# Side-chain swaps in a minibinder against a Streptomyces glyoxalase

Target glyoxalase: MTILKTYARLWSDDLDRALPLLEELTGEQPHLRMAFEEVALAAIGDFLVIAGPAEERARYGHGSATVVVDDLDALLTTLAYAGAVITTPATPGPTGRFLYARHADGTEIEYVEWTPELVRRIIRP

Starting binder, 84 residues: SSEEKVKDTLKKVKKFFMKNFGASDDDADELTKLMKEYREDQSEKNEKKMEKQAEKIAKKIDPSQVDEFFDLFKTNVNWVLDVN

Predicted complex (target, then binder):
């Protein structure tokens, strides 16, 4: 099991207001940008911006990071051995599968396994 | 139920393509109907019908988004197939 990418989560009212600074700081354009449910998401550099009305983005406020892995089932084994609690079970989504886990120390992380197509496009272009 | 989960997923997929690529309501609706048909019968005929609808949408969206559109089209087909 390998961590492919780690994103610091940022929250905003509006992607278009948040992105200009991040584009300048990273020297990059977003490599993933999508609307999902009631929020808009943008991945740029090592940041994941979650944007929308305060009450909608608050649904994501408990997770401090998003971590992309190559094998979510192997990760579940490691998390169980370390005493982590699965707070959202592995769930299919438009980019692959995701779950939330709270580590024994109280840290809560979204873990994501992207589809092979997204891994190739973003990680191994 | 499985059927109810598929129906909910197809609604999310329709909204996804409308919001992210500007697909029309009718075009996105037809795409999701064809994804459902393909889930129910994964024949070459149904696959080609679904792919033709995706190509129709791709011709109408921003040309700079076409490669991303096809990648996410494939991802969303897999999502619909995996719903239980």
């Amino acid at each position: 099991m390998t961590i492919l990418k780690t994103y610091a989560r940022l929250w905003s009212d509006d992607l278009d207001r948040a992105l200009p600074l991040l584009e300048e700081l990273t020297g990059e354009q977003p490599h993933l940008r999508m609307a999902f449910e009631e929020v808009a998401l943008a991945a740029i550099g090592d940041f994941l911006v979650i944007a929308g009305p305060a009450e909608e983005r608050a649904r994501y406020g408990h997770g401090s990071a998003t971590v992309v892995v190559d094998d979510l089932d192997a990760l579940l084994t490691t998390l169980a051995y370390a005493g982590a609690v699965i707070t959202t079970p592995a769930t299919p989504g438009p980019t692959g599968r995701f779950l939330y886990a709270r580590h024994a120390d109280g840290t809560e992380i979204e873990y994501v396994e992207w589809t092979p197509e997204l891994v190739r496009r973003i990680i191994r272009p | 139920s499985s059927e109810e989960k598929v129906k909910d997923t197809l609604k999310k997929v329709k909204k996804f393509f409308m919001k992210n690529f500007g697909a029309s309501d009718d075009d996105a609706d037809e795409l999701t109907k064809l994804m459902k048909e393909y889930r129910e019968d994964q024949s070459e005929k149904n696959e080609k019908k679904m792919e033709k609808q995706a190509e129709k949408i791709a011709k109408k969206i921003d040309p700079s988004q076409v490669d991303e559109f096809f990648d996410l089209f494939k991802t969303n087909v897999n999502w619909v197939l995996d719903v239980n």

The site on the target includes a strand from Leu32 to Phe36, the acidic loop residues Glu37 and Glu38, a stretch from Pro92 to Thr95, and Thr115 beside a helix bearing Glu117, Leu118 and Arg121. However plausible they seem, all structures and binding effects here are computed, not measured.

## Step 1: F16L and D71I

The starting binder has no reliable pose, so the contacts of its Phe16 (helix 1) and Asp71 (helix 4) are unknown. Do F16L and D71I together strengthen binding?

Prediction: Yes, they strengthen it, and both are kept. Leu16 packs against target Met34, and Ile71 against target Glu117 and Leu118. Removing a negative charge beside Glu117 may help, though neither swap is tested alone.

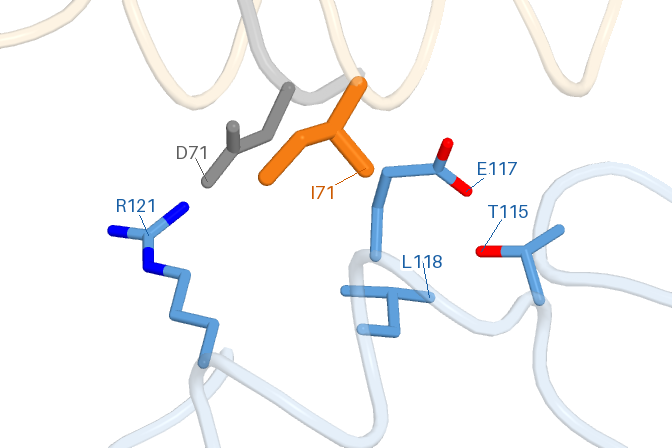
D71I near target Glu117 and Leu118, with the old side chain gray, the new one orange and target residues blue. Here and below, any dashes link polar atoms that lie close in one sampled model; only those that persist from model to model count as bonds in the text.

## Step 2: N20Q

Binder Asn20, in helix 1, rests against target Met34 and Ala35 and hydrogen-bonds to the Ala35 backbone. If you tried N20Q, what would you anticipate?

Prediction: A steep decline from the best design so far, with no dependable pose. Glutamine's extra carbon probably pushes the amide past its backbone partner. Asn20 stays.

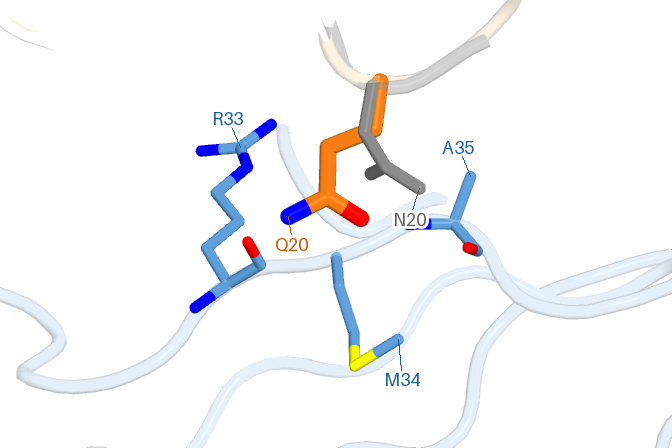
N20Q overlaid on the earlier pose, beside target Met34 and Ala35.

## Step 3: E68M

Binder Glu68, in helix 4, only grazes target Leu32, Arg33 and Arg121. Which label fits E68M: beneficial, detrimental or neutral?

Prediction: Beneficial, and the swap is carried forward. Met68 settles against target Leu118 and Arg121, whose hydrocarbon portions likely suit a flexible, nonpolar neighbour. Elsewhere, binder Lys15 gains a salt bridge to target Glu38 and binder Asn76 a hydrogen bond to the target's Pro94 backbone, while binder Leu16 loses its packing against Met34.

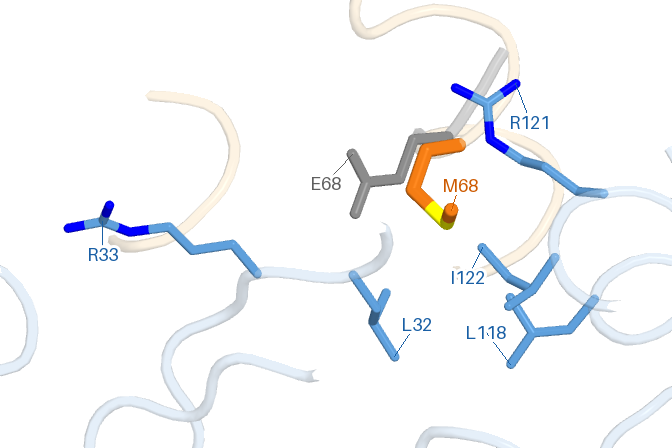
E68M among target Leu32, Leu118 and Arg121.

## Step 4: N20L and M68F

Binder Asn20 bonds to the target's Ala35 backbone, and binder Met68 lies against target Leu118 and Arg121. Briefly: N20L plus M68F, and binding?

Prediction: The pair greatly impairs it, leaves the pose uncertain and is dropped. Leucine cannot make the side-chain hydrogen bond, and a rigid ring may fit poorly where methionine bends.

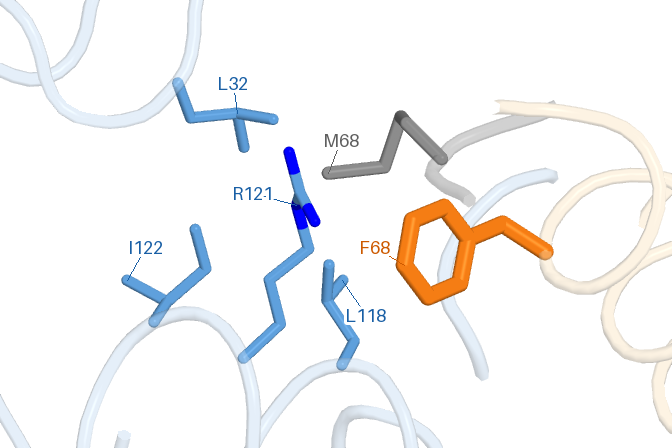
M68F overlaid on the earlier pose, near target Leu118 and Arg121.

## Step 5: K74T and D82P

In binder helix 4, Lys74 forms a salt bridge with target Glu117, and Asp82 touches target Pro92. How do K74T and D82P affect the thermodynamic favourability of binding?

Prediction: It goes down sharply, no clear pose emerges, and neither swap is kept. Threonine gives up the charge pair and proline can disrupt a helix, so either could be responsible.

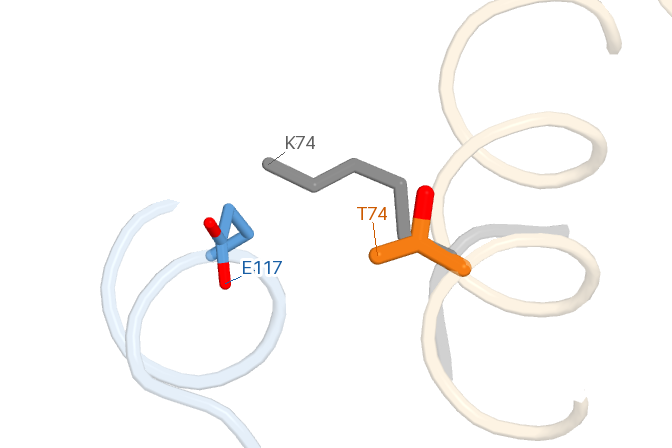
K74T overlaid on the earlier pose, opposite target Glu117.

## Step 6: N20L

Assume N20L alone replaces the binder asparagine that meets target Met34 and Ala35. Is binding predicted to drop?

Prediction: Yes, steeply, and the pose becomes unreliable. This swap could explain step 4 by itself. With glutamine also faring badly, the position seems to need both asparagine's polar group and its length, so Asn20 remains.

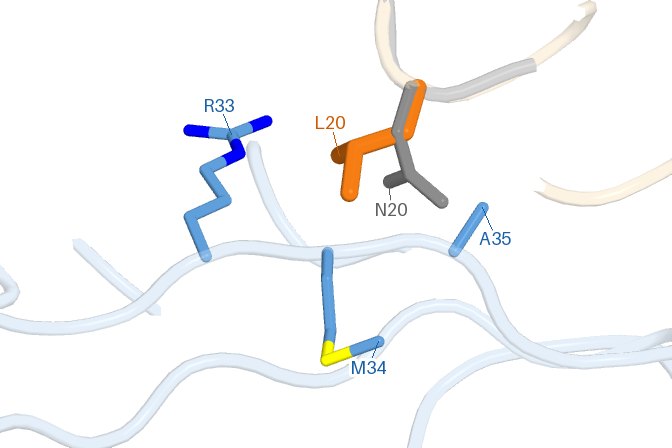
N20L overlaid on the earlier pose, alongside target Met34 and Ala35.

## Step 7: K12N and T75I

Binder Lys12 (helix 1) makes a salt bridge with target Glu37, while binder Thr75 (helix 4) nestles against target Pro94, Thr95 and Thr115. Do K12N and T75I strengthen binding?

Prediction: No, it gets much weaker, without a trustworthy pose, and both are discarded. The lost charge pair, crowding by isoleucine, or both may be the cause.

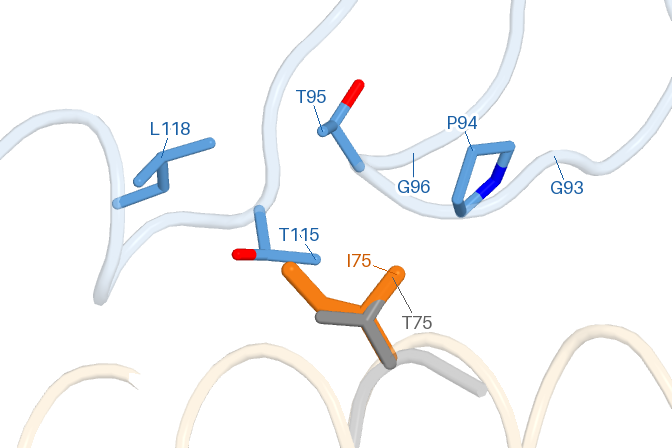
T75I overlaid on the earlier pose, by target Pro94, Thr95 and Thr115.

## Step 8: V83W

Val83, in the loop that ends the binder, just brushes target Pro92. What outcome would you anticipate from V83W?

Prediction: A decline, so valine stays. Trp83 packs against target Thr91 and Pro92, but binder Lys74 loses its salt bridge to Glu117 and binder Thr75 its packing against Pro94. The large ring may shift helix 4, trading away more useful contacts.

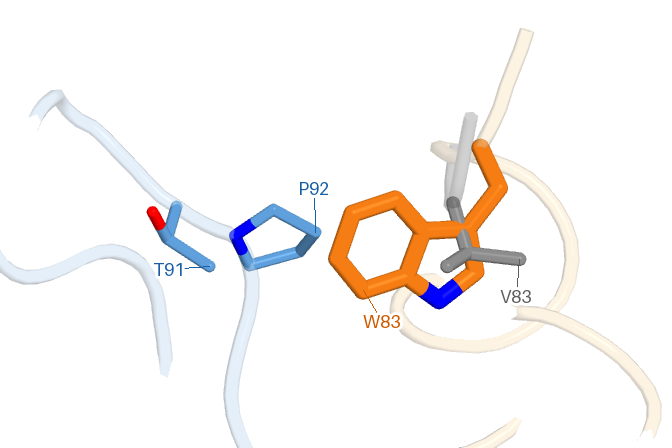
V83W next to target Thr91 and Pro92.

## Step 9: W79N

Binder Trp79, in helix 4, spans target Phe36, Pro92, Gly93 and Pro94 and hydrogen-bonds to the Pro92 backbone. Is W79N beneficial, detrimental or neutral?

Prediction: Strongly detrimental, with no settled pose. Asparagine can donate a hydrogen bond but is probably too small and polar to cover this surface. Trp79 is retained.

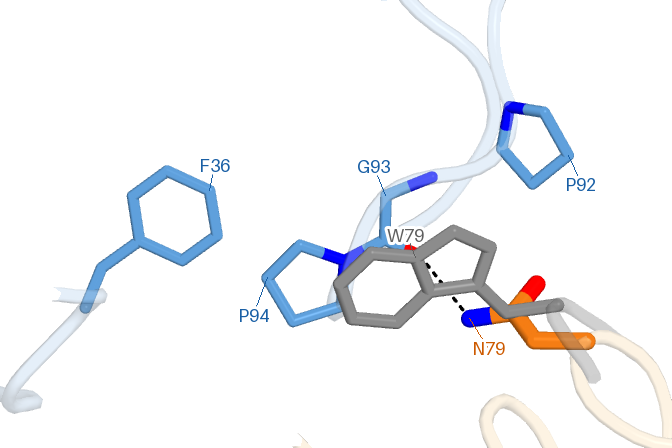
W79N with target Phe36, Pro92 and Pro94.

## Step 10: T75M

Binder Thr75 sits against target Pro94, Thr95 and Thr115. Briefly: T75M and binding?

Prediction: It impairs binding severely and is set aside. No convincing pose remains. Methionine is longer than threonine and may not fit where the helix meets the target's loops.

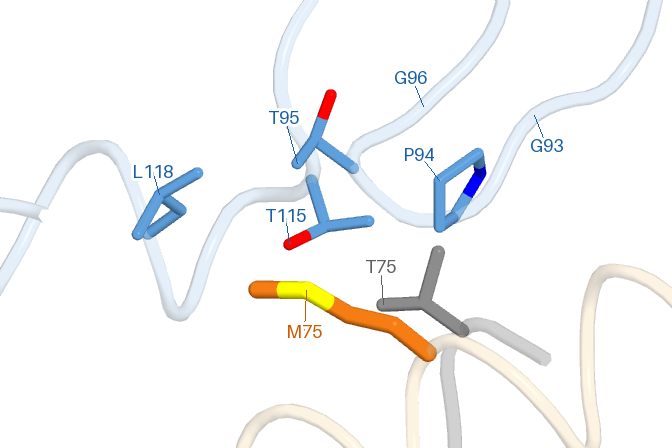
T75M facing target Pro94, Thr95 and Thr115.

## Step 11: R39K and M68Q

Binder Arg39, in helix 2, has no lasting target contact, whereas binder Met68 leans on target Leu118 and Arg121. How is the favourability of binding affected by R39K with M68Q?

Prediction: It falls a long way, the pose is in doubt, and the pair is dropped. Putting polar glutamine on a nonpolar contact is the likelier cause, but an effect of R39K cannot be excluded.

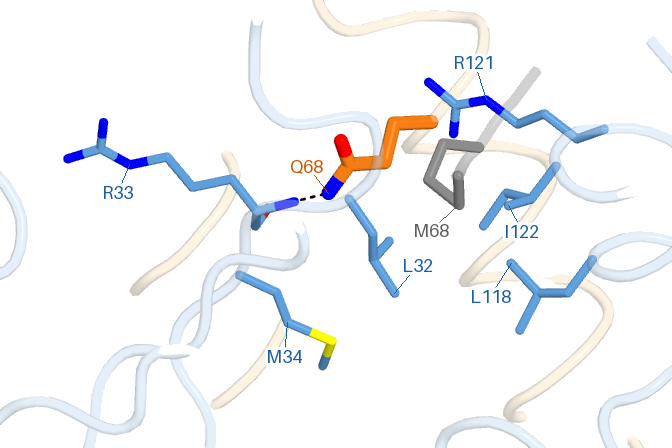
M68Q near target Leu32, Leu118 and Arg121.

## Step 12: K74N

Assume K74N replaces the binder lysine that pairs with target Glu117. Is binding predicted to drop?

Prediction: Yes, by a large margin, so Lys74 stays. Asn74 makes no persistent contact with the target, presumably because it lacks both lysine's reach and its positive charge.

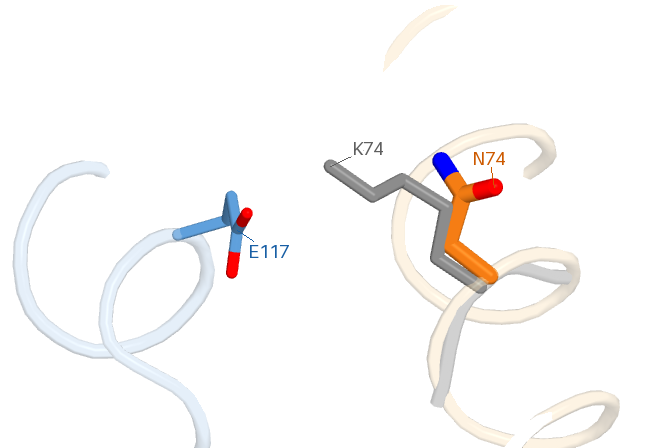
K74N across from target Glu117.

## Step 13: W79I

Binder Trp79 covers target Phe36 and Pro92 through Pro94. Does W79I strengthen binding?

Prediction: No, binding gets far weaker, the pose is unresolved, and the swap is rejected. Being nonpolar is apparently not enough here, as isoleucine offers neither a broad flat face nor a side-chain hydrogen bond donor.

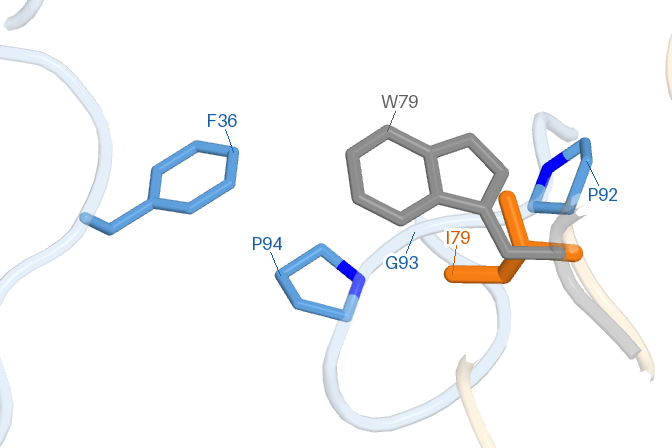
W79I overlaid on the earlier pose, by target Phe36, Pro92 and Pro94.

## Step 14: N76L and W79F

Binder Asn76 and Trp79, both in helix 4, hydrogen-bond to the target backbone at Pro94 and Pro92 respectively. If you tried N76L with W79F, what would you expect?

Prediction: A large decline, with no reliable placement, and neither is kept. Phenylalanine preserves an aromatic ring, but neither new side chain can hydrogen-bond. Losing those bonds may explain the result, though each swap's share is unknown.

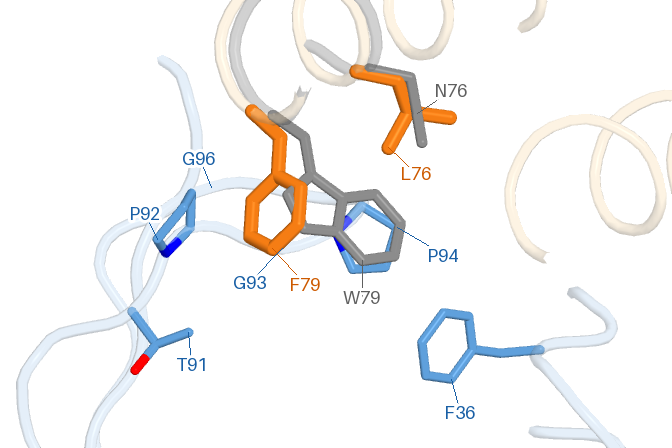
W79F and N76L overlaid on the earlier pose, near target Phe36, Pro92 and Pro94.

## Step 15: K12Y

Binder Lys12 lies along target Glu37 and pairs with its charge. Choose one label for K12Y: beneficial, detrimental or neutral?

Prediction: Highly detrimental, leaving no firm pose, so lysine stays. Uncharged tyrosine cannot form the salt bridge, and neither can the asparagine of step 7, which suggests that this acidic loop wants a positive partner.

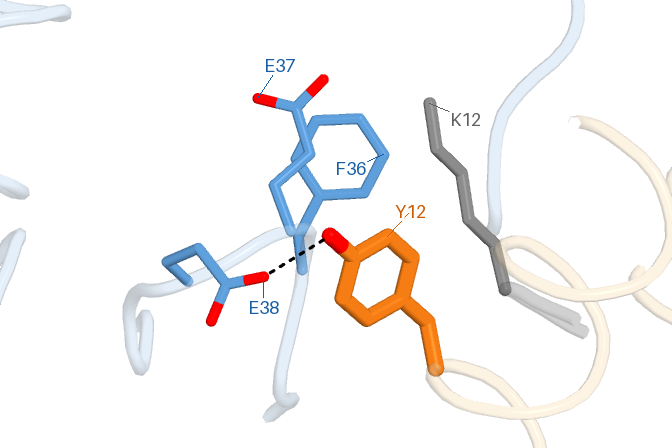
K12Y beside target Phe36, Glu37 and Glu38.

## Step 16: D82Q

Binder Asp82, at the end of helix 4, rests on target Pro92. Briefly: D82Q and binding?

Prediction: It improves binding and joins the best design so far. Gln82 rests on the same proline, so the contacts do not explain the gain. Glutamine's greater tendency to form helices is one possibility.

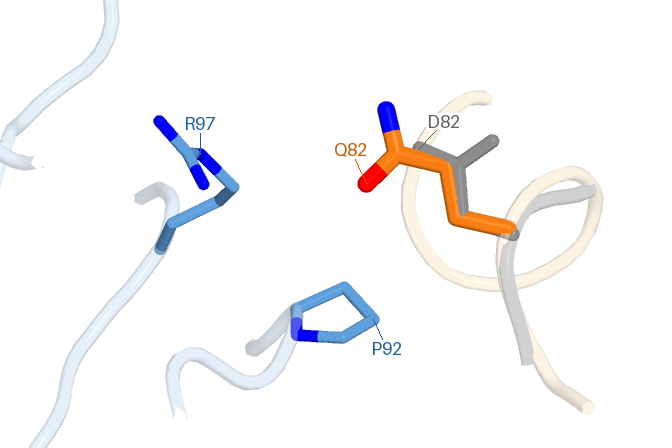
D82Q with target Pro92 and Arg97.

## Step 17: T75A

Binder Thr75 contacts target Pro94, Thr95 and Thr115. How is the thermodynamic favourability of binding affected by T75A?

Prediction: It goes up greatly, and the swap is kept. Ala75 packs only against target Thr95, while binder Asn76 gains packing against target Pro94. A small, helix-friendly residue may let helix 4 seat more snugly, which would fit the poor results with methionine and the isoleucine-containing pair.

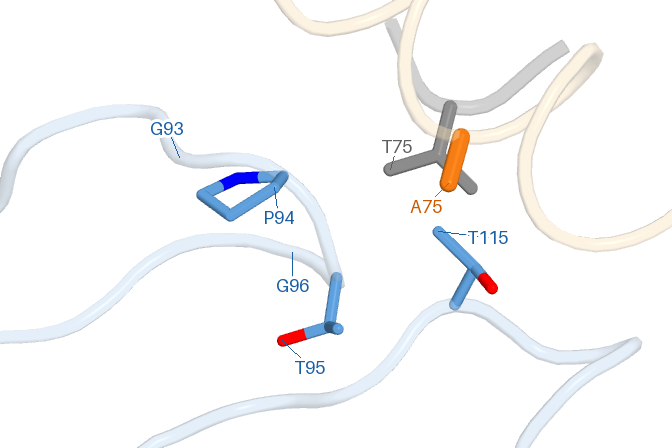
T75A beside target Pro94, Thr95 and Thr115.

## What this target wants from a binder

The best design overall carries F16L, E68M, D71I, T75A and D82Q. It is predicted to bind far better than the start, with an interface modelled with confidence.

Final binder: SSEEKVKDTLKKVKKLFMKNFGASDDDADELTKLMKEYREDQSEKNEKKMEKQAEKIAKKIDPSQVDMFFILFKANVNWVLQVN

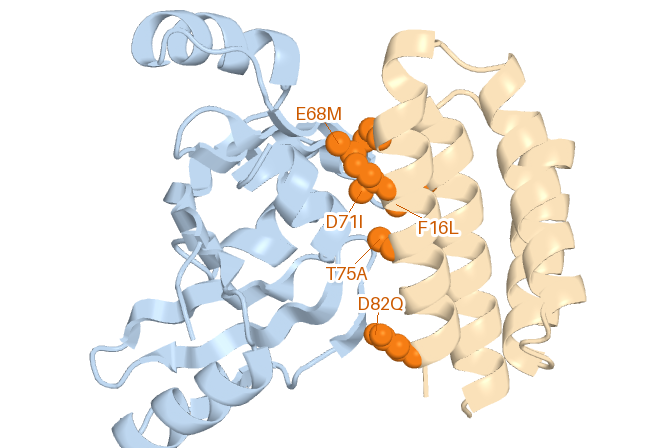
The final complex, with the target pale blue, the binder pale orange and side chains that differ from the start as orange spheres.

On binder helix 1, the predictions favor positive charge facing the target's acidic loop, where Lys12 pairs with target Glu37 and Lys19, never varied, with target Glu38. They also favor a short amide, Asn20, bonded to the target's Ala35 backbone. Binder Leu16 again touches target Met34 in the final model.

On helix 4, they favor nonpolar Met68 and Ile71 against the target's helix, with Lys74 reaching its Glu117. Along the target's Pro92 to Thr95 stretch, they favor a small Ala75, a neutral Gln82 and the broad ring of Trp79, which joins Asn76 in hydrogen-bonding to the target backbone.

The predictions argue against removing the charge at binder position 12 or 74, replacing Asn20 or Trp79, and adding bulk at 75 or 83. At those last two positions, the smaller side chain does better despite touching less of the target.